Nanobody mutations at the surface of a Sel1 repeat protein

The target was a Sel1 repeat family protein from Thiothrix: MSKFPLLAFLVVFSVSANESPPTSPVPTPTNEIILDLQSEDPYVQNNLGWKYESGNGVPRNDSEAVKWFRKSAEQGNPYGQFNLGWMYENGRGIPHDLTQARQWYQRAATQGLGYAQEAMLRLGQQ

The starting nanobody, numbered sequentially rather than by an antibody scheme, was: QVQLVESGGGLVQAGGSLRLSCVVSGSISSDDAMGWYRQAPGKQRELVAAILGFGRTIYVDSVKGRFTISKDNAKKTVYLQMNSLKPEDTADYFCNLQPIFIPGDDVWGQGTQVTVSS

Backbone model:
């Protein structure tokens, strides 16, 4: 399908910004997710993890959330590190593992994320 | 440069409600995390609720189901709706902004007092 005439009815749009289209519902919600799935930006990856974890714009899927939080966390995004730690702590989308949770929270806490510092304190009492 | 100004505190009877507001002046990212902390006399400051840049909310267990954090990016304002208030909620409440690109460089408001009478 050519992008050009797309302009495009079926059509229409997409960048960006939503430029359009015509067709009643915005036809690109799936296309926007597809673009996010291709992103190497750790903040986009973290946001995508949250969308799967909450069911926002996609059916809820904790295993997918973990995958995207991990991609973000491995690139050093402290929110991705915190979120991955949280998934381990709660056994959501990945088997419960407090050792992994503490390791990921520690990386986020070292970057100054106060929420991770508080999680480390809570887990240190166990 | 970035300043946080809280409002909405006051005296309320147990079981009552208050809504705290935190208005941000200055330049912020919509991805910055914002939260509410509280400090009762003689106690350490503790997290109450936070809203992370992508919308995840975090609550301490003692307020779950009673408090709701939300934000309005257009008004650069974060809210804490506090329902079913208990005397144990009496504290100074502080707004916090944690920049996503400079973790550890938090911004704090001056606080607003909440007193819940029995």
């Amino acid at each position: 399908m050519s992008k050009f005439p797309l302009l495009a009815f079926l059509v229409v749009f997409s960048v960006s910004a939503n430029e359009s289209p015509p067709t009643s519902p915005v036809p690109t919600p799936t296309n926007e997710i597809i673009l996010d799935l291709q992103s190497e930006d750790p903040y986009v990856q973290n946001n995508l993890g949250w969308k799967y974890e909450s069911g926002n714009g996609v059916p809820r899927n904790d295993s997918e959330a973990v995958k995207w939080f991990r991609k973000s966390a491995e690139q050093g995004n402290p929110y991705g590190q915190f979120n991955l730690g949280w998934m381990y702590e709660n056994g959501r989308g990945i088997p419960h593992d407090l050792t992994q949770a503490r390791q990921w929270y520690q990386r986020a806490a070292t970057q100054g994320l106060g929420y991770a510092q508080e999680a480390m304190l809570r887990l240190g009492q166990q | 440069q970035v300043q946080l100004v809280e409002s909405g505190g006051g005296l309320v009877q147990a079981g009552g409600s208050l809504r705290l507001s935190c208005v941000v002046s200055g330049s912020i990212s919509s991805d910055d995390a914002m939260g509410w902390y509280r400090q009762a006399p003689g106690k350490q400051r503790e997290l109450v609720a936070a809203i992370l840049g992508f919308g995840r909310t975090i609550y301490v267990d003692s307020v779950k189901g009673r408090f709701t954090i939300s934000k309005d990016n257009a008004k650069k304002t974060v809210y804490l709706q506090m329902n079913s208030l208990k005397p144990e909620d009496t504290a100074d409440y502080f707004c916090n902004l944690q920049p996503i690109f400079i973790p550890g460089d938090d911004v704090w408001g001056q606080g607003t007092q909440v007193t819940v009478s029995s």

Nothing was measured; all structures and outcomes here were computed predictions.

1. The variant p.Gln98Glu/p.Ile102Tyr, with both mutations in CDR3, was predicted to boost binding greatly over the starting design and became the running best. The original nanobody could not be placed reliably on the target. Now Glu98 hydrogen-bonded to target Tyr79 and lay against both Tyr79 and Tyr115, while binder Tyr102 only grazed target Tyr43. A carboxylate is a good partner for a tyrosine hydroxyl, though neither mutation was tested alone.

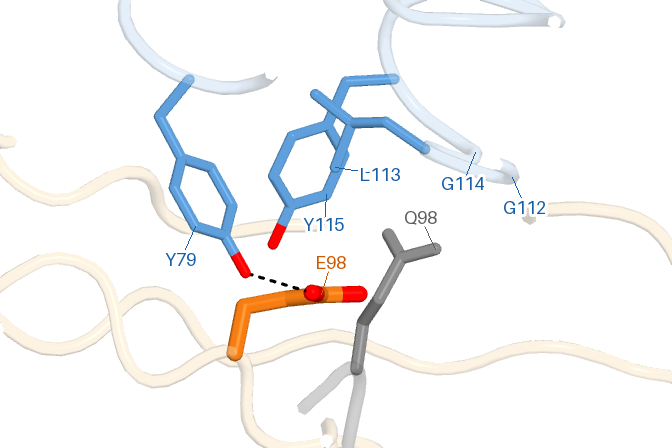
The p.Gln98Glu site, with the old side chain in gray, the new one in orange, and target residues including Tyr79, Leu113 and Tyr115 in blue. Only one of the repeated predictions is pictured each time, with dashes for its possible hydrogen bonds; the description keeps to bonds found in a majority of the models.

2. Also in CDR3, p.Pro99Tyr/p.Tyr102Ser was predicted to diminish binding. Pro99 had brushed target Tyr43 and Tyr79; Tyr99 brushed only the latter, and Ser102 made no lasting contact. The nanobody shifted, and its Phe101 left target Asn47. Since the replaced residues had made so little contact, they may have mattered through loop shape, which proline constrains.

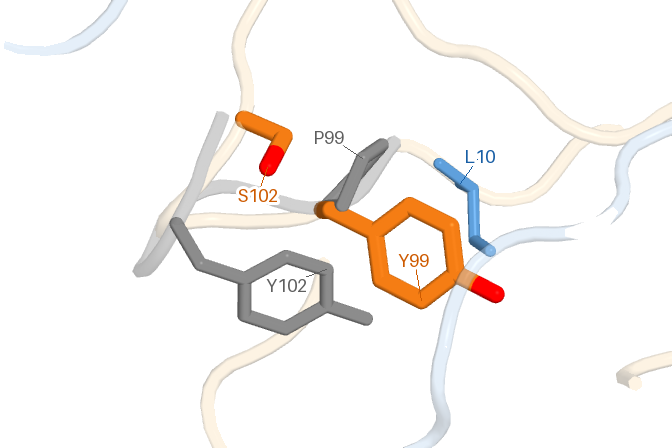
The p.Pro99Tyr/p.Tyr102Ser sites and target Leu10, with the old binder overlaid on the new pose.

3. The single CDR3 mutation p.Phe101Val diminished predicted binding. Phenylalanine had rested against target Asn47, whereas valine merely skimmed target Tyr43. The short, branched side chain probably could not reach the asparagine.

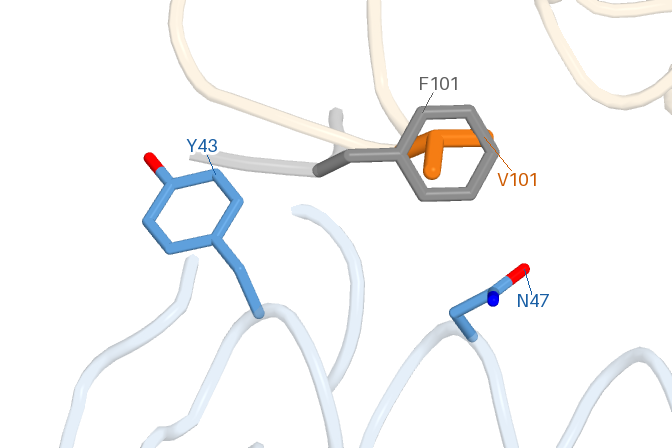
The p.Phe101Val site with target Tyr43 and Asn47.

4. Changing CDR2 and CDR3 together, p.Phe54Tyr/p.Tyr102Glu was expected to diminish binding. Tyr54 kept the contact with target Trp50 and added Ser54, but Glu102 lost the light touch on target Tyr43. Elsewhere, binder Val60 met target Glu118, and binder Glu98 came away from target Tyr115. The cost could not be assigned to either mutation.

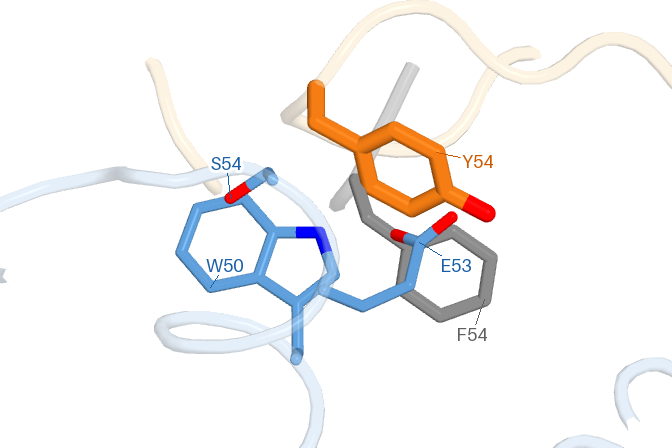
The p.Phe54Tyr site with target Trp50, Glu53 and Ser54, the old binder overlaid on the new pose.

5. For p.Ile100Asp/p.Phe101Trp in CDR3, the prediction was diminished binding. Ile100 had leaned on target Tyr79, while aspartate found no steady partner. Trp101 exchanged target Asn47 for Trp50, Tyr79 and Tyr115. Binder Val60, Asp61 and Tyr102 gained contacts, but binder Ala33 and Glu98 both lost target Tyr115. Either the missing hydrophobic side chain or crowding by the large indole might have been responsible.

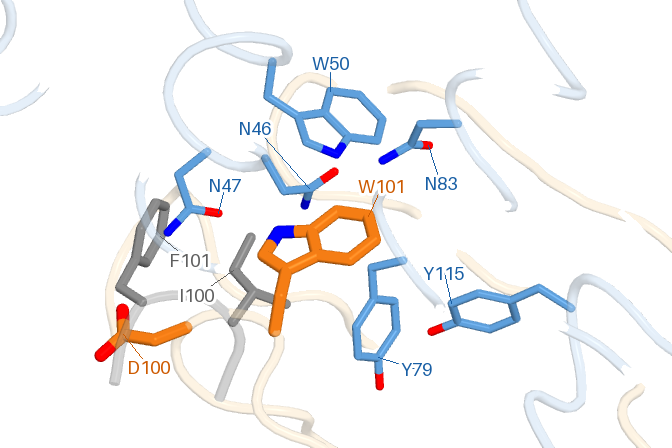
The p.Ile100Asp/p.Phe101Trp sites with target residues including Asn47, Trp50, Tyr79 and Tyr115, the old binder overlaid on the new pose.

6. The CDR2 and CDR3 pair p.Phe54Tyr/p.Gly104Trp was predicted to diminish binding. Tyr54 extended beyond target Trp50 to Lys51, Ser54 and Asn56 and hydrogen-bonded to Asn47. Binder position 104 had no stable contact before or after. Binder Asp61, however, came close to target Glu118, and repulsion between these carboxylates may have offset the added contacts.

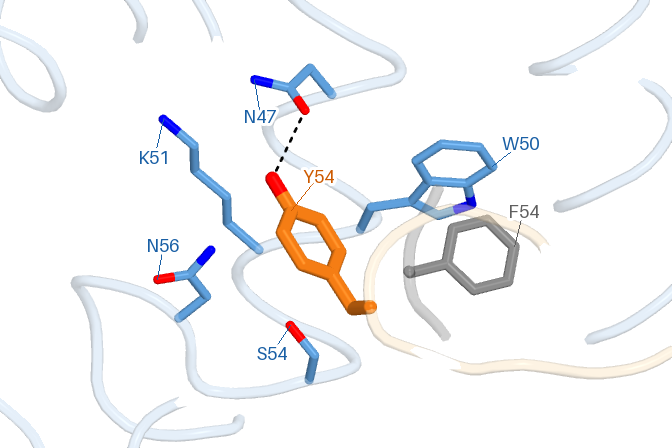
The p.Phe54Tyr site with target Asn47, Trp50, Lys51, Ser54 and Asn56, the old binder overlaid on the new pose.

7. With p.Glu98Gly/p.Pro103Asp in CDR3, predicted binding diminished sharply, and the nanobody's placement became uncertain. Glycine removed the side chain that had engaged target Tyr79 and Tyr115, while aspartate replaced a proline lying against target Tyr43. Both mutations could also have loosened the loop.

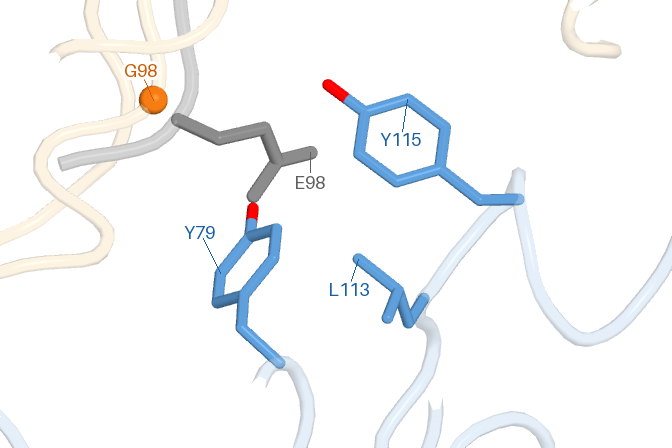
The p.Glu98Gly site with target Tyr79, Leu113 and Tyr115.

8. In CDR2, p.Arg56Tyr was predicted to diminish binding greatly. Arg56 had formed a salt bridge with target Glu53 and lain against Trp86; with tyrosine, no dependable arrangement of the complex emerged. Arginine combines reach, positive charge and a flat group suited to aromatic neighbors, and a neutral ring apparently could not stand in for it.

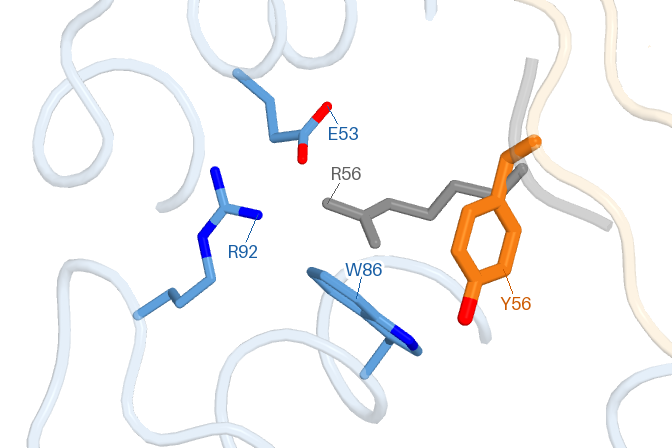
The p.Arg56Tyr site with target Glu53, Trp86 and Arg92, the variant overlaid on the earlier design's pose.

9. The CDR3 variant p.Phe101Arg/p.Pro103Asp diminished modelled binding. The old residues had contacted target Asn47 and Tyr43, respectively, and neither replacement held a steady contact. Binder Val60 reached target Glu118 and binder Ile100 reached target Tyr43, but this seemingly did not compensate.

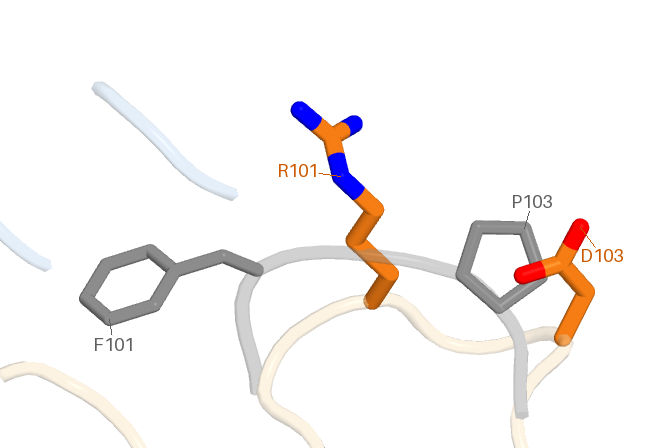
The p.Phe101Arg/p.Pro103Asp sites, with the old binder overlaid on the new pose and no target residue near enough to draw.

10. On its own, p.Pro103Asp left predicted binding essentially unchanged and was not carried forward. Aspartate sat against target Tyr43 as proline had, so that contact did not require the ring. This suggested that the losses in variants 7 and 9 came mainly from p.Glu98Gly and p.Phe101Arg, although mutations can behave differently in combination.

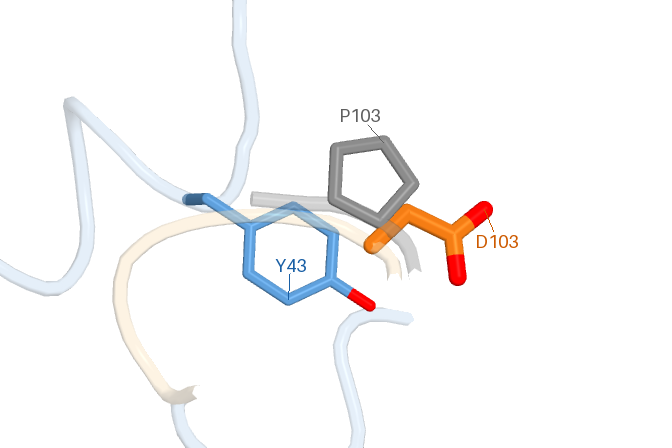
The p.Pro103Asp site with target Tyr43.

11. In CDR1, p.Ala33Asp was predicted to boost binding greatly, and it joined Glu98 and Tyr102 in the running best. Alanine had simply touched target Tyr115; aspartate kept that contact and added a hydrogen bond. Binder Val60 gained target Glu118 and binder Glu98 gained target Leu113, while binder Ala50 eased away from Tyr115. The likely benefit was a short acceptor placed where the tyrosine's hydroxyl could use it.

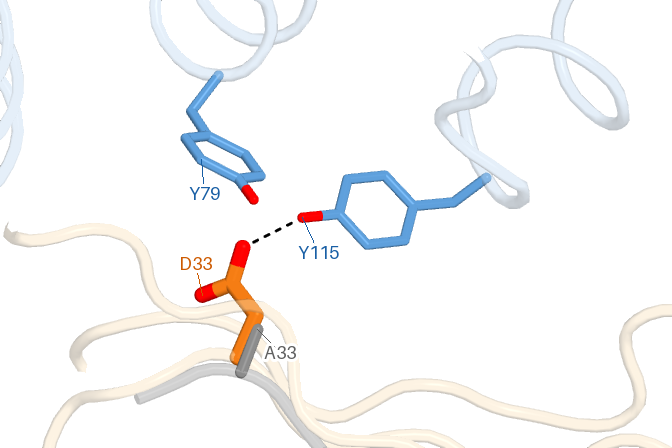
The p.Ala33Asp site with target Tyr79 and Tyr115.

12. Against this new running best, p.Phe54Leu/p.Ile100Leu, in CDR2 and CDR3, strongly diminished predicted binding. Phe54 by now spanned target Trp50, Lys51, Ser54 and Asn56, of which leucine retained only Trp50. Leu100 met target Tyr79 just as isoleucine had. The contacts pointed to the loss of the broad ring at 54, but a cost from altered branching at 100 could not be excluded.

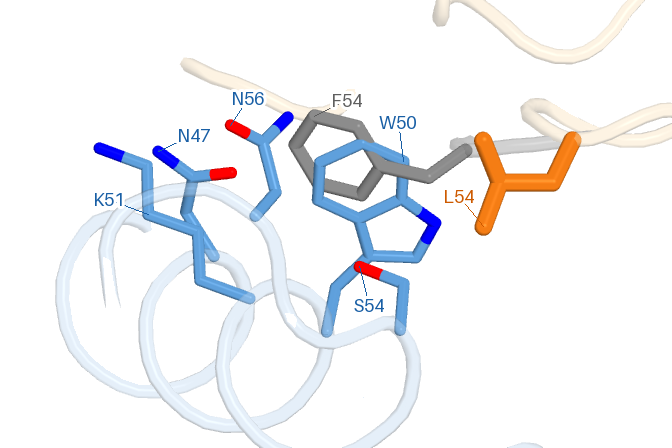
The p.Phe54Leu site with target Asn47, Trp50, Lys51, Ser54 and Asn56.

13. The CDR2 mutation p.Ile58Tyr was expected to diminish binding. Isoleucine had nestled against target Phe82 and Tyr115. Tyrosine kept Tyr115, reached target Glu118 and Arg122, and hydrogen-bonded to Arg122 and the backbone of Ala119, but it gave up Phe82. Hydrogen bonds must compete with water, and these may have been worth less than the hydrophobic fit they replaced.

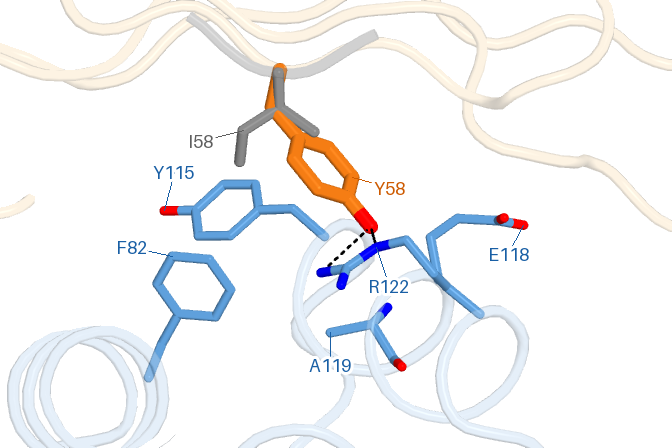
The p.Ile58Tyr site with target Phe82, Tyr115, Glu118, Ala119 and Arg122.

14. The CDR2 and CDR3 pair p.Phe54Tyr/p.Phe101Asn was predicted to boost binding, and both mutations entered the running best. Tyr54 covered the same target residues as phenylalanine. Asn101 replaced a packing contact with a hydrogen bond to target Asn47, which also gained one from binder Asp31. Giving that amide polar partners was a plausible explanation, although the two mutations were not separated.

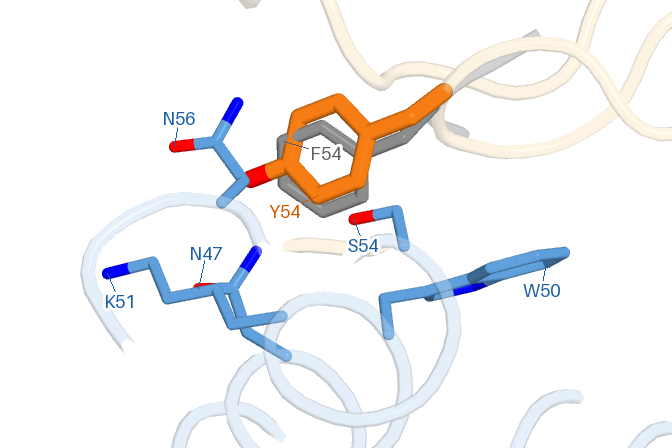
The p.Phe54Tyr site with target Asn47, Trp50, Lys51, Ser54 and Asn56.

15. Introducing p.Gly53Gln into CDR2 diminished computed binding. Glycine had scarcely reached target Trp50, whereas glutamine lay against it and hydrogen-bonded to both Trp50 and Asn47. Meanwhile, binder Asp31 lost its hydrogen bond to target Asn47, binder Arg56 lost its bond to target Asn83, and binder Leu52 left target Phe82. The added side chain appeared to make its contacts at its neighbors' expense.

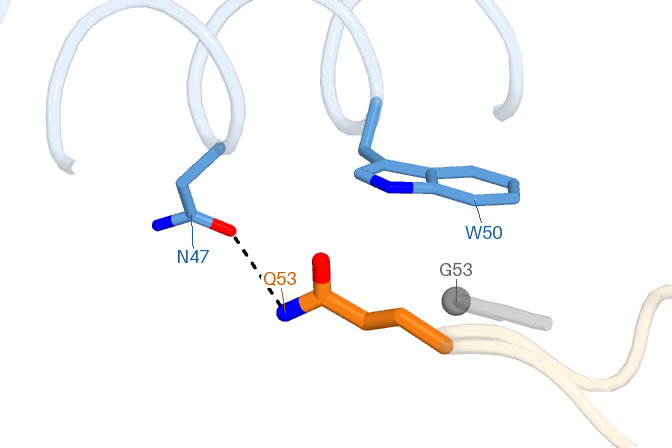
The p.Gly53Gln site with target Asn47 and Trp50.

16. For p.Tyr54Arg/p.Tyr102Gly, in CDR2 and CDR3, binding was predicted to diminish. Like leucine before it, Arg54 kept only target Trp50, and its charge may have been unwelcome near target Lys51. Gly102 still brushed target Tyr43 but could have made CDR3 more flexible. Binder Asp31 also lost its bond to target Asn47, and binder Glu98 its contact with target Tyr115.

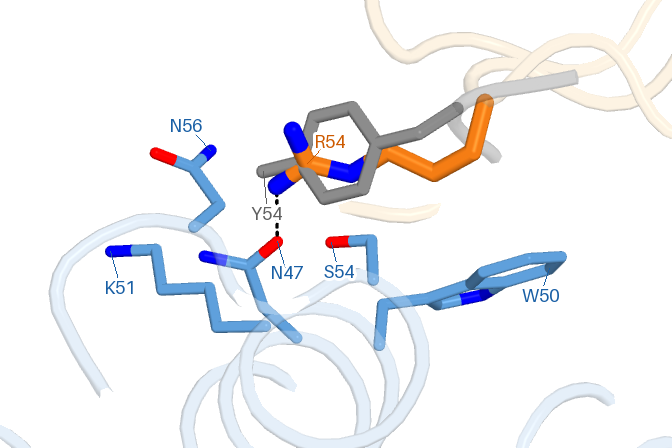
The p.Tyr54Arg site with target Asn47, Trp50, Lys51, Ser54 and Asn56.

17. In the same two loops, p.Arg56Tyr/p.Tyr102Asp greatly diminished predicted binding and left the nanobody without a reliable placement. Arg56 had paired with target Glu53, hydrogen-bonded to Asn83 and rested against Trp50 and Trp86, while binder Tyr102 had only skimmed target Tyr43. Given variant 8, losing the arginine was probably sufficient to explain the result.

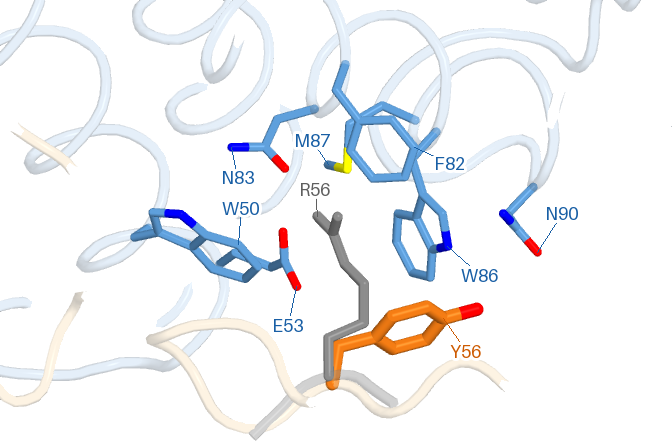
The p.Arg56Tyr site with target residues including Trp50, Glu53, Asn83 and Trp86, the variant overlaid on the earlier design's pose.

18. The variant p.Ala50Lys/p.Pro103Leu, in CDR2 and CDR3, was predicted to diminish binding severely. Binder Ala50 had sat at the edge of target Tyr115, and binder Pro103 against target Tyr43. The new complex was too uncertain for its contacts to offer an explanation. A long, charged lysine may not have fitted where alanine had, though tolerance of aspartate at 103 did not guarantee tolerance of leucine.

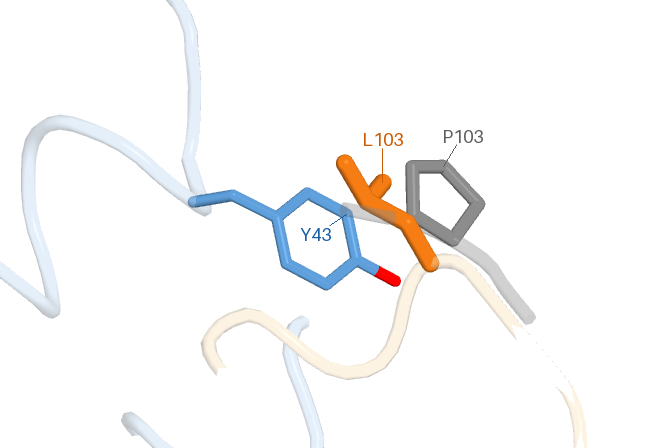
The p.Pro103Leu site with target Tyr43, the variant overlaid on the earlier design's pose.

The best design overall was variant 14, carrying p.Ala33Asp/p.Phe54Tyr/p.Gln98Glu/p.Phe101Asn/p.Ile102Tyr. Its interface was modelled with confidence, and it was predicted to bind far better than the starting nanobody.

Its sequence was: QVQLVESGGGLVQAGGSLRLSCVVSGSISSDDDMGWYRQAPGKQRELVAAILGYGRTIYVDSVKGRFTISKDNAKKTVYLQMNSLKPEDTADYFCNLEPINYPGDDVWGQGTQVTVSS

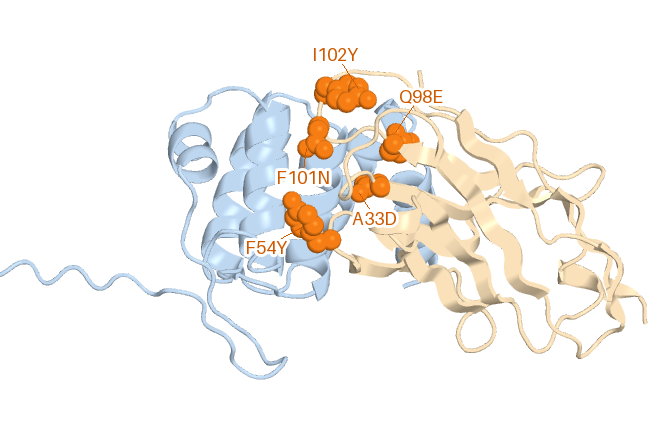
The whole final complex, with the target in pale blue, the binder in pale orange and the side chains that differ from the start as orange spheres.

Taken together, the predictions favored a binder that covered the aromatic residues of the target's helices while supplying partners for their polar groups. Acidic side chains suited two of the target's tyrosines, with binder Asp33 bonding to Tyr115 and binder Glu98 to Tyr79. Arginine was favored at binder position 56, where it met target Glu53, Asn83, Trp50 and Trp86. Target Asn47 was served by the short polar side chains of binder Asp31 and Asn101. Among these, the evidence was most direct for Asp33 and Arg56, whose positions were each mutated alone.

Around these polar contacts, the predictions favored an aromatic ring at binder position 54, spanning target Trp50, Lys51, Ser54 and Asn56, without establishing whether tyrosine or phenylalanine was preferable. They also favored retaining aliphatic side chains, with binder Ile58 against target Phe82 and Tyr115 and, less certainly, binder Ile100 against target Tyr79. Binder Leu52, Pro103 and the framework residues Tyr37, Leu47 and Val60 completed the surface, though of these only Pro103 was varied.

The changes to avoid in the binder, on these predictions, were removing Arg56 or Glu98, enlarging Gly53 to glutamine or Ile58 to tyrosine, and placing valine or arginine at 101. Paired mutations also cast doubt on losing the ring at 54, replacing Pro99 and putting lysine at 50. Extra contacts alone were a poor guide: the predictions tended to favor new hydrogen bonds when the main contacts around them stayed intact.